# Designing a minibinder against a DUF1828 domain-containing protein

A phenylalanine on one of the target's helices marked this binding site, with nonpolar strand residues to one side and charged helix residues to the other. The target was a DUF1828 domain-containing protein from Acidithiobacillus thiooxidans, and the binder was a 66-residue design with two helices joined by a loop. All structures and binding outcomes here were computed, and none was measured in the lab.

Target sequence: MDVKIFAHNGRMLIKSPFSFADCDPLLLYVEKRPDGIVRLTDGGRIRTYLRDENTSSSKGDLEKRIQHILKHMGVGVQEKDGQIFMDVSQDQIRSAVFQLSETIARLMDALER

Starting binder: MFRFRGDRREVIAALRQLRRRLLKSGENWGNLPWDQVVQRLAELISQIAEAAERAARRARRRRRRR

Structure prediction before any mutation:
Amino acid sequence: MDVKIFAHNGRMLIKSPFSFADCDPLLLYVEKRPDGIVRLTDGGRIRTYLRDENTSSSKGDLEKRIQHILKHMGVGVQEKDGQIFMDVSQDQIRSAVFQLSETIARLMDALER
Amino acid sequence: MFRFRGDRREVIAALRQLRRRLLKSGENWGNLPWDQVVQRLAELISQIAEAAERAARRARRRRRRR
Repeated sequence: MDVKIFAHNGRMLIKSPFSFADCDPLLLYVEKRPDGIVRLTDGGRIRTYLRDENTSSSKGDLEKRIQHILKHMGVGVQEKDGQIFMDVSQDQIRSAVFQLSETIARLMDALER
Repeated sequence: MFRFRGDRREVIAALRQLRRRLLKSGENWGNLPWDQVVQRLAELISQIAEAAERAARRARRRRRRR
């Protein structure tokens, strides 16, 4: 499995270990901000996917499960575009990558419930 | 052809196991030049992807055998 990194405006694009139902890979973005903080984010892709693929009877129940997972995992949400993110110092990037990856896996699992 | 959707519990478990093993080393990226952090991050993501793929394949084999 190849990891691709593209630099664009200081943001790197990394292929995550996850794919959507249509085999489209989930891309992660890594951005070093001007204050030295590093953001890891899905760019909003996961929440858009979950909303579009939710065929269950209640959208509100799925959203509650999403918010519960995000809060439990310490993952932020940017309201403007729906991106989930973690802002960490450079020494915490290893832990953050694992945390975000597990969060995504849990969110995808929540869709099946 | 193969998807993660029905076997994410195996993937989550595999990622947690890998996290414990790799973060045990205590390697500190805080003082590294950013280009080295990028390179190590790519390597780490590759390890995560490999572990997740192996776990997904194991879960699919168990389902097919049942």

That phenylalanine was target F98, and both binder helices leaned on it. The binder's first helix ran past target E102, R106 and D109, its loop hydrogen-bonded to target Q90 and R94, and its second helix covered target I5, M12, I14 and V30. Each trial mutated the current lead, which at first was the starting binder.

## Trial 1: R8->L/L23->M/V38->I/A52->M

In the binder's first helix, R8 had hydrogen-bonded to the backbone of target M108 and touched D109, while L23 lay against target R94, S95 and F98. In the second, V38 met target I5 and M12, and A52 only grazed target P17. With these mutations introduced, the prediction was tighter binding, and the variant became the current lead.

L8 rested on target A105, R106 and D109, M23 kept only R94, and I38 retained the valine's partners. M52 reached both P17 and F18 of the target. Added nonpolar contact at positions 8 and 52 may have outweighed the lost hydrogen bond, though no mutation was tested alone.

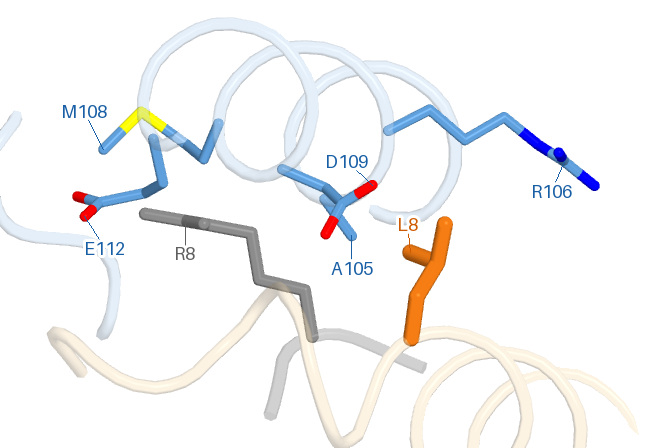
R8->L near target A105, R106, M108 and D109, with the old side chain in gray, the new one in orange and target residues in blue. These views use one predicted model apiece and draw its polar contacts as dashes; only those that persist from model to model count as bonds in the text.

## Trial 2: F4->R/L41->I

Binder F4, near the N-terminus, had touched target F18, and L41 in the second helix sat against target I14, V30 and V97. Taken together, the mutations appeared to favor binding in the model, and both were carried into the new lead.

R4 merely brushed target D109. I41 kept target I14 and V30 and exchanged V97 for I93, while binder I38 gained target V30. The branched isoleucine may have fitted this nonpolar patch better, but its effect could not be separated from that of R4.

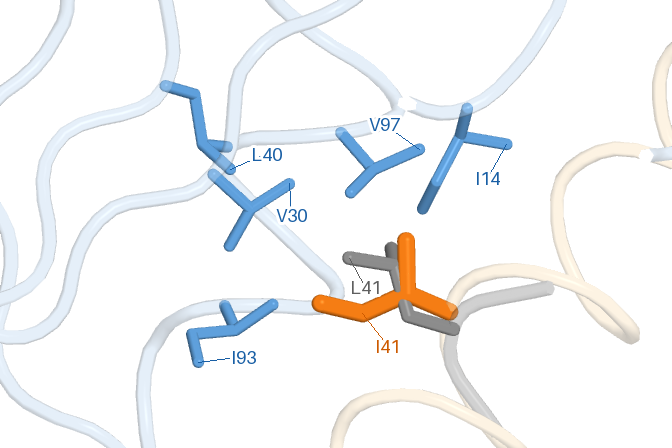
L41->I among target I14, V30, I93 and V97.

## Trial 3: L18->I/I41->K

Binder L18, in the first helix, had leaned on target F98, and I41 had met target I14, V30 and I93. Under these mutations, predicted binding was far worse, and the lead was kept.

I18 scarcely reached F98. K41 hydrogen-bonded to the backbone of target L28 and kept V30, but lost I14 and I93. Burying a charge among nonpolar side chains was a likely cost, which one hydrogen bond would hardly repay.

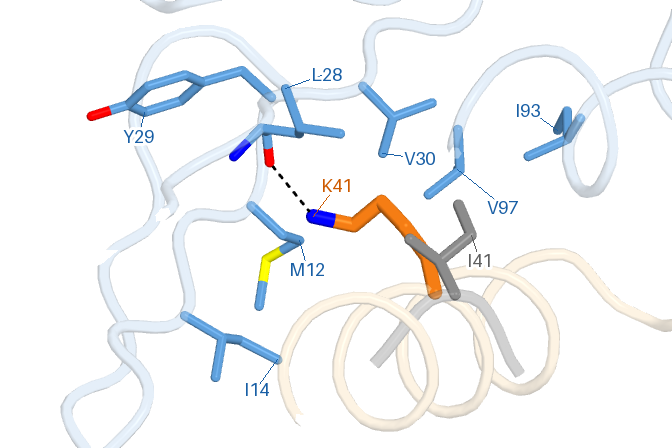
I41->K near target I14, L28, V30 and I93.

## Trial 4: L15->F/I41->V/A42->K/S46->L

Binder L15 had touched target E102. Along the second helix, I41 occupied its nonpolar patch, A42 met target I5, and S46 skimmed target M1 and V3. Carrying these mutations, the modelled complex appeared much less stable than the current lead.

F15 spread over target F98, S101 and E102, K42 touched target V3 and I5, and L46 settled against target M1 and V3. V41, however, held only target I14. The smaller valine may have left a gap that new contacts elsewhere did not offset, although the bulkier replacements could also have contributed.

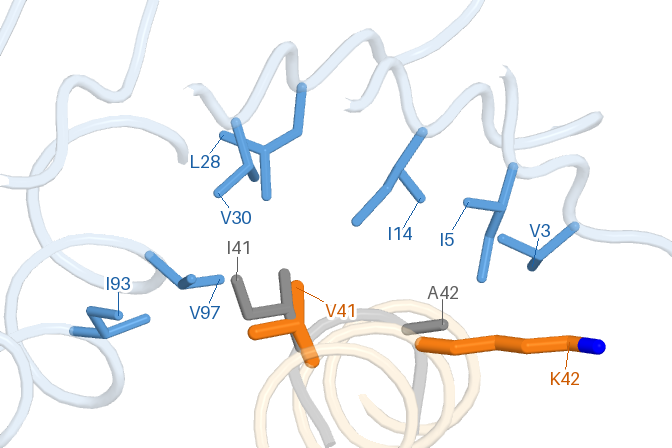
I41->V and A42->K near target V3, I5, I14, V30 and I93.

## Trial 5: W29->N/I38->Y

W29 in the binder's loop had covered target I93 and R94 and made a backbone hydrogen bond to Q90. Binder I38 had met target I5, M12 and V30. Edited this way, the binder was expected to bind less strongly, and the mutations were dropped.

N29 kept only a faint contact with Q90, and Y38 lost I5. Removing the broad tryptophan ring probably loosened the loop's hold, and tyrosine may have suited the strand surface less well.

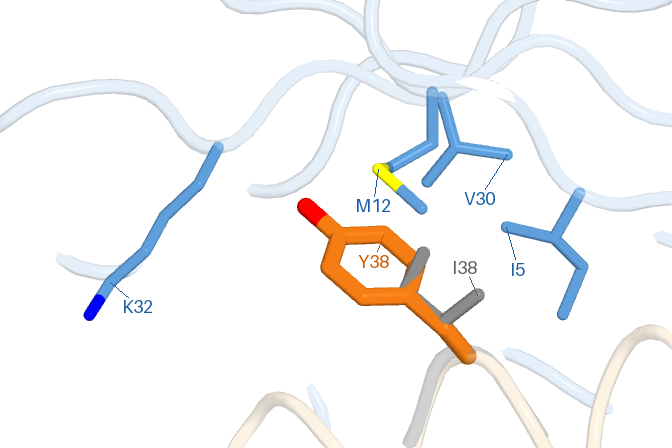
I38->Y near target I5, M12, V30 and K32.

## Trial 6: L44->I/S46->K

In the binder's second helix, L44 had lain against target R94, V97 and F98, while S46 hardly reached target M1 and V3. This pair was probably indistinguishable from the current lead in predicted binding, so the lead stayed.

I44 kept R94 and F98 but lost V97, and K46 touched V3. Isoleucine presumably preserved enough nonpolar contact, and position 46 seemed peripheral enough to accept a charge.

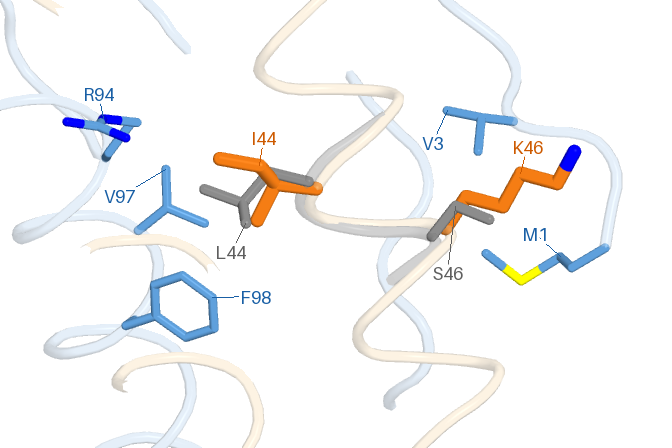
L44->I and S46->K with target M1, V3, R94, V97 and F98.

## Trial 7: R3->A/R19->Q/S46->R/E53->R

Binder R19, in the first helix, had hydrogen-bonded to target S95 and Q99 and rested on F98. Binder R3 grazed target E112, S46 grazed target M1 and V3, and E53 had no lasting partner. With these substitutions, computed binding held steady, and none was adopted.

Q19 stayed on F98 without either hydrogen bond, suggesting that those bonds were dispensable here. R46 touched target V3, while A3 and R53 remained at the fringe of the interface.

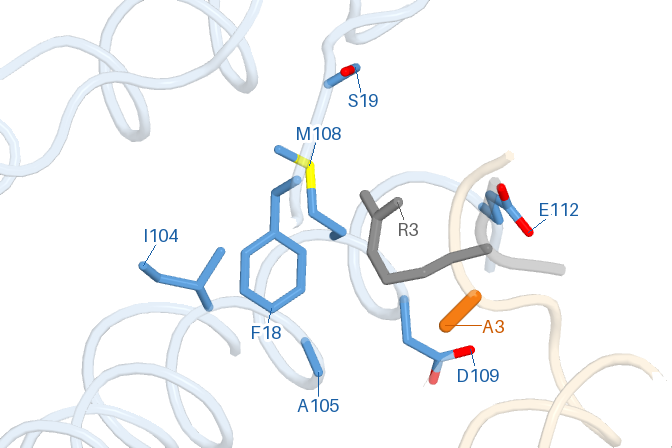
R3->A near target F18, S19, D109 and E112.

## Trial 8: M1->E/A49->G

The binder's M1 had touched target P17, and A49 in its second helix had met target M1 and P17. The combination appeared binding-neutral in the prediction and was not retained.

E1 found no stable partner, and G49 was only just in reach of the alanine's former neighbors. These small edge contacts evidently contributed little.

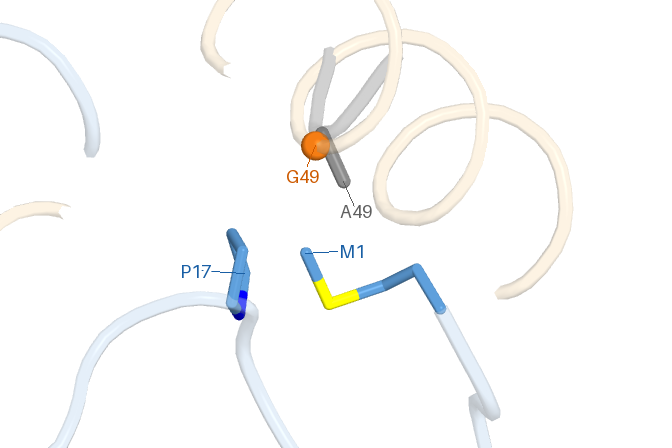
A49->G beside target M1 and P17.

## Trial 9: M1->H/L8->I/E27->L/A42->S

Binder M1 had met target P17, L8 target A105 and D109, and A42 target I5. The backbone of binder E27, in the loop, had hydrogen-bonded to target R94. Under these mutations, modelled binding was essentially unaffected, leaving the lead in place.

H1 lost its hold, but I8, L27 and S42 reproduced the earlier contacts. Because position 27 bonded through its backbone, its side chain probably mattered little.

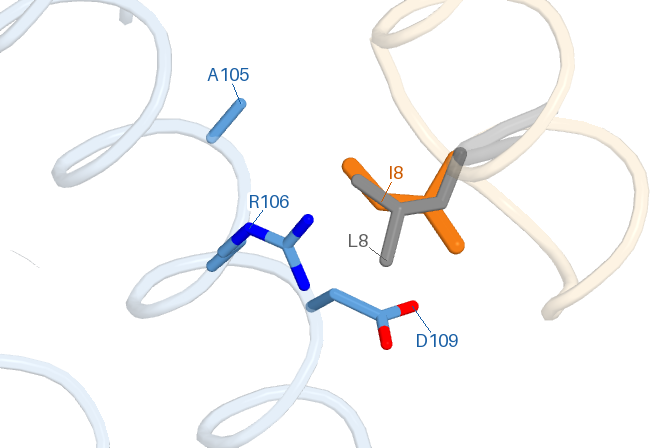
L8->I near target A105, R106 and D109.

## Trial 10: L15->D/R16->S/L22->R/L32->P

Binder L15 had touched target E102, and R16 formed a salt bridge with it while lying near the like-charged target R106. Binder L22 rested on target F98, and the backbones of L22 and L32 bonded to target R94 and Q90, respectively. Carrying these mutations, the predicted complex appeared far less stable than the current lead.

The binder could not be placed reliably, so explanations were tentative. D15 would have put an acid beside E102 just as the salt bridge disappeared. R22 would have brought charge near F98 and R94, and proline could have distorted the loop.

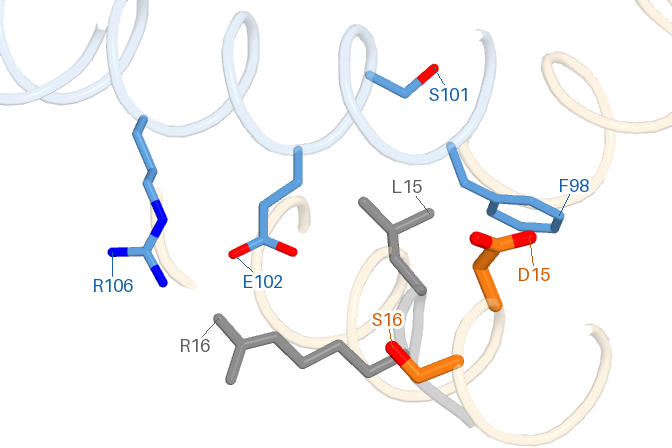
L15->D and R16->S, overlaid on the lead's pose, near target F98, S101, E102 and R106.

## Trial 11: R3->T/L18->P/N28->D/I38->D

Binder R3 and N28 had only brushed target E112 and D91, respectively. Binder L18 had met target F98, and I38 target I5, M12 and V30. So modified, the binder was predicted to bind much less strongly, and the variant was discarded.

Again, no trustworthy binding arrangement emerged. Proline would be expected to disrupt the first helix, and aspartate at position 38 would press a charge against nonpolar strand residues. Either might have been enough.

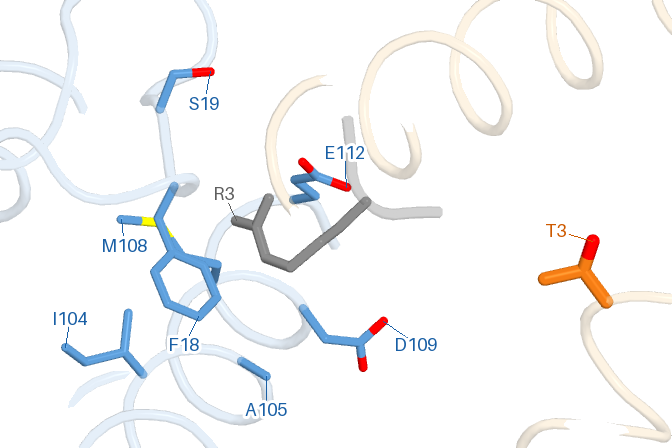
R3->T, overlaid on the lead's pose, near target F18, S19, D109 and E112.

## Trial 12: V37->L/L44->I

In the binder's second helix, V37 had touched target Q90, and L44 target R94, V97 and F98. In predicted affinity, this variant was probably level with the current lead, which was kept.

L37 stayed on Q90, and I44 again gave up V97. Both positions seemed to tolerate an exchange between similar aliphatic side chains.

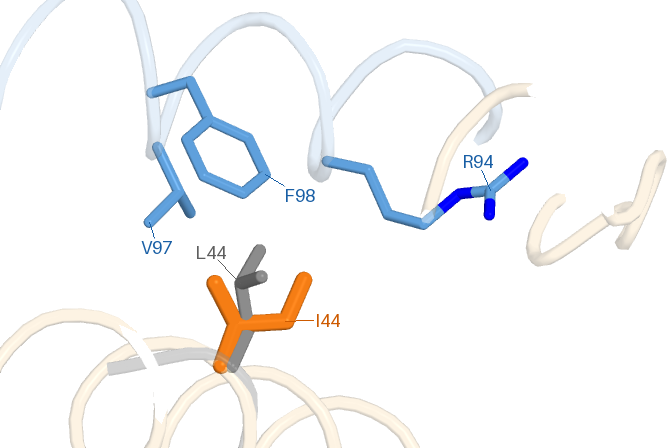
L44->I beside target R94, V97 and F98.

## Trial 13: R5->K/R16->K/R19->V/E53->Y

Binder R5 had sat near target R113, a like charge, and R16 had paired with target E102. Binder R19 engaged target S95, F98 and Q99, while E53 had no regular partner. Introducing these mutations gave looser predicted binding, and the lead was unchanged.

K5 added a backbone hydrogen bond to target E112, K16 kept the salt bridge, and Y53 stayed unengaged. V19 retained only F98. Glutamine had lost the same hydrogen bonds in a variant that held level, so their loss was a poor explanation. Valine's short, branched shape was one possibility, but the contacts did not settle it.

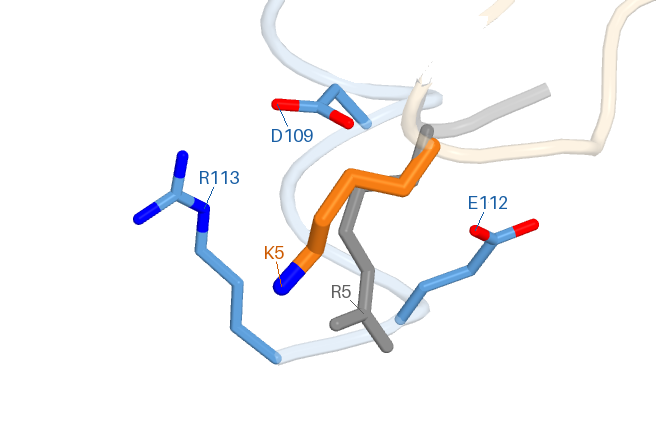
R5->K near target D109, E112 and R113.

## Trial 14: R19->I/M23->I

In the first helix, binder R19 had contacted target S95, F98 and Q99, and M23 had lain along target R94. Together, the mutations appeared to disfavor binding in the model and were not carried forward.

I19 kept only F98, and I23 nearly lost R94. Like valine, isoleucine branches close to the backbone, which suits helices less well. Longer, flexible side chains may have followed this part of the target more closely.

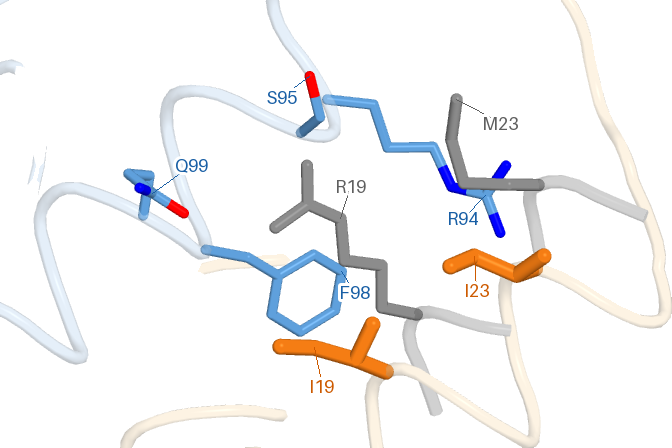
R19->I and M23->I facing target R94, S95, F98 and Q99.

## Trial 15: E27->N/I48->N

Binder E27 had made its backbone bond to target R94, and I48 in the second helix had rested on target F98 and S101. Under this pair of mutations, computed binding was far worse than that of the current lead.

N27 preserved the bond, but N48 made no consistent contact. Binder I38 also lost target I5, and I41 lost target I14. Since position 27 had tolerated leucine, the likelier cause was the loss of nonpolar cover over F98, which may have unsettled the second helix.

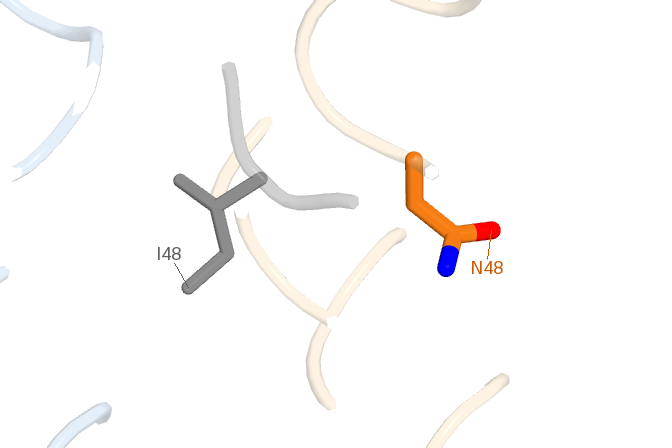
I48->N, with the earlier binder overlaid on the new pose and no target residue near enough to be drawn.

## Trial 16: L8->I/I12->R/R16->H/L44->F

Binder L8 had touched target A105 and D109, I12 had met target E102 and R106, and R16 had paired with E102. Binder L44 lay against target R94, V97 and F98. Carrying these changes, the modelled complex appeared much less stable, and the lead stood.

I8 shifted to target M108 and D109. R12 formed salt bridges with E102 and D109 but sat close to the positive R106, H16 traded the salt bridge for a hydrogen bond, and F44 kept the leucine's partners. Repulsion at position 12 or crowding at 44 may have contributed, but the contacts singled out no cause.

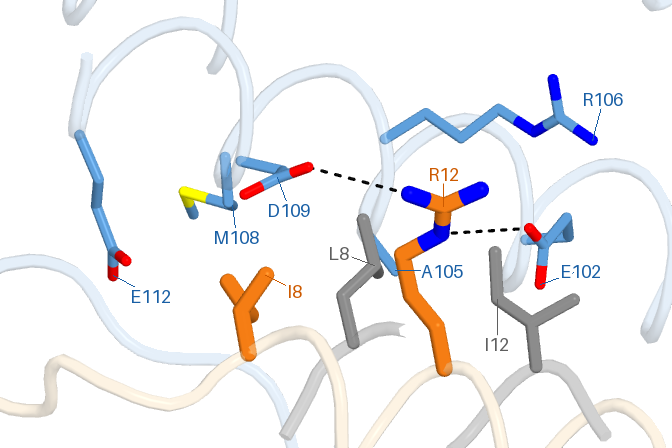
I12->R and L8->I near target E102, A105, R106, M108 and D109.

## Trial 17: F2->G/I12->D/G30->Y/I38->L

Binder F2 had made no lasting contact, and G30 in the loop had skimmed target Q90 and D91. Binder I12 met target E102 and R106, and I38 target I5, M12 and V30. With these mutations, the binder was expected to bind less strongly than the current lead, and they were dropped.

G2 remained unengaged, Y30 gained a backbone bond to Q90 and touched D91, and L38 lost I5. D12 formed a salt bridge with R106, while target E102 switched its pairing from binder R16 to R19. Both charges tried at position 12 came in weaker-predicted variants, hinting that a neutral side chain better suited the gap between oppositely charged target residues.

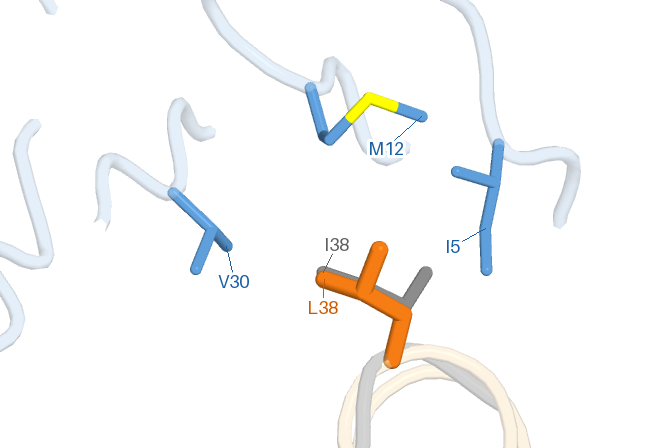
I38->L near target I5, M12 and V30.

## What the predictions favored

The best design was the lead from trial 2, carrying F4->R/R8->L/L23->M/V38->I/L41->I/A52->M. It had a confidently modelled interface and was predicted to bind better than the starting binder.

Final binder: MFRRRGDLREVIAALRQLRRRLMKSGENWGNLPWDQVIQRIAELISQIAEAMERAARRARRRRRRR

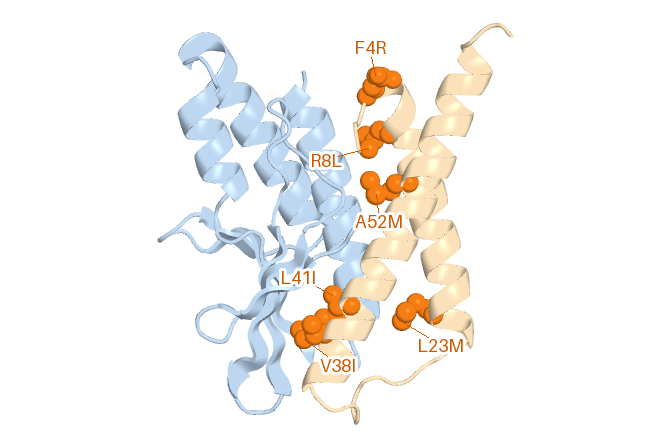
The whole final complex, with the target in pale blue, the binder in pale orange and side chains that differ from the start as orange spheres.

Most mutations were tested in groups, so preferences at single positions remained inferences. The predictions favored nonpolar cover around target F98, supplied by binder L18, L22, L44 and I48. Over the target's strands they favored isoleucine at binder positions 38 and 41, which together reached target I5, M12, I14, V30 and I93. Binder W29 and W34 lay against target I93, and M52 extended the interface to target P17 and F18.

Along the target's charged helix, the predictions favored aliphatic side chains at binder positions 8, 12 and 15, with R16 paired to target E102. Long, flexible residues suited binder positions 19 and 23, while positions 1, 3, 27, 46 and 53 appeared tolerant.

Predicted binding fell in variants that put charged or polar residues at binder positions 12, 38, 41 or 48, shrank I41 or W29, placed valine or isoleucine at 19, or introduced proline into the first helix or loop. New salt bridges and hydrogen bonds did not rescue variants that had given up nonpolar contact.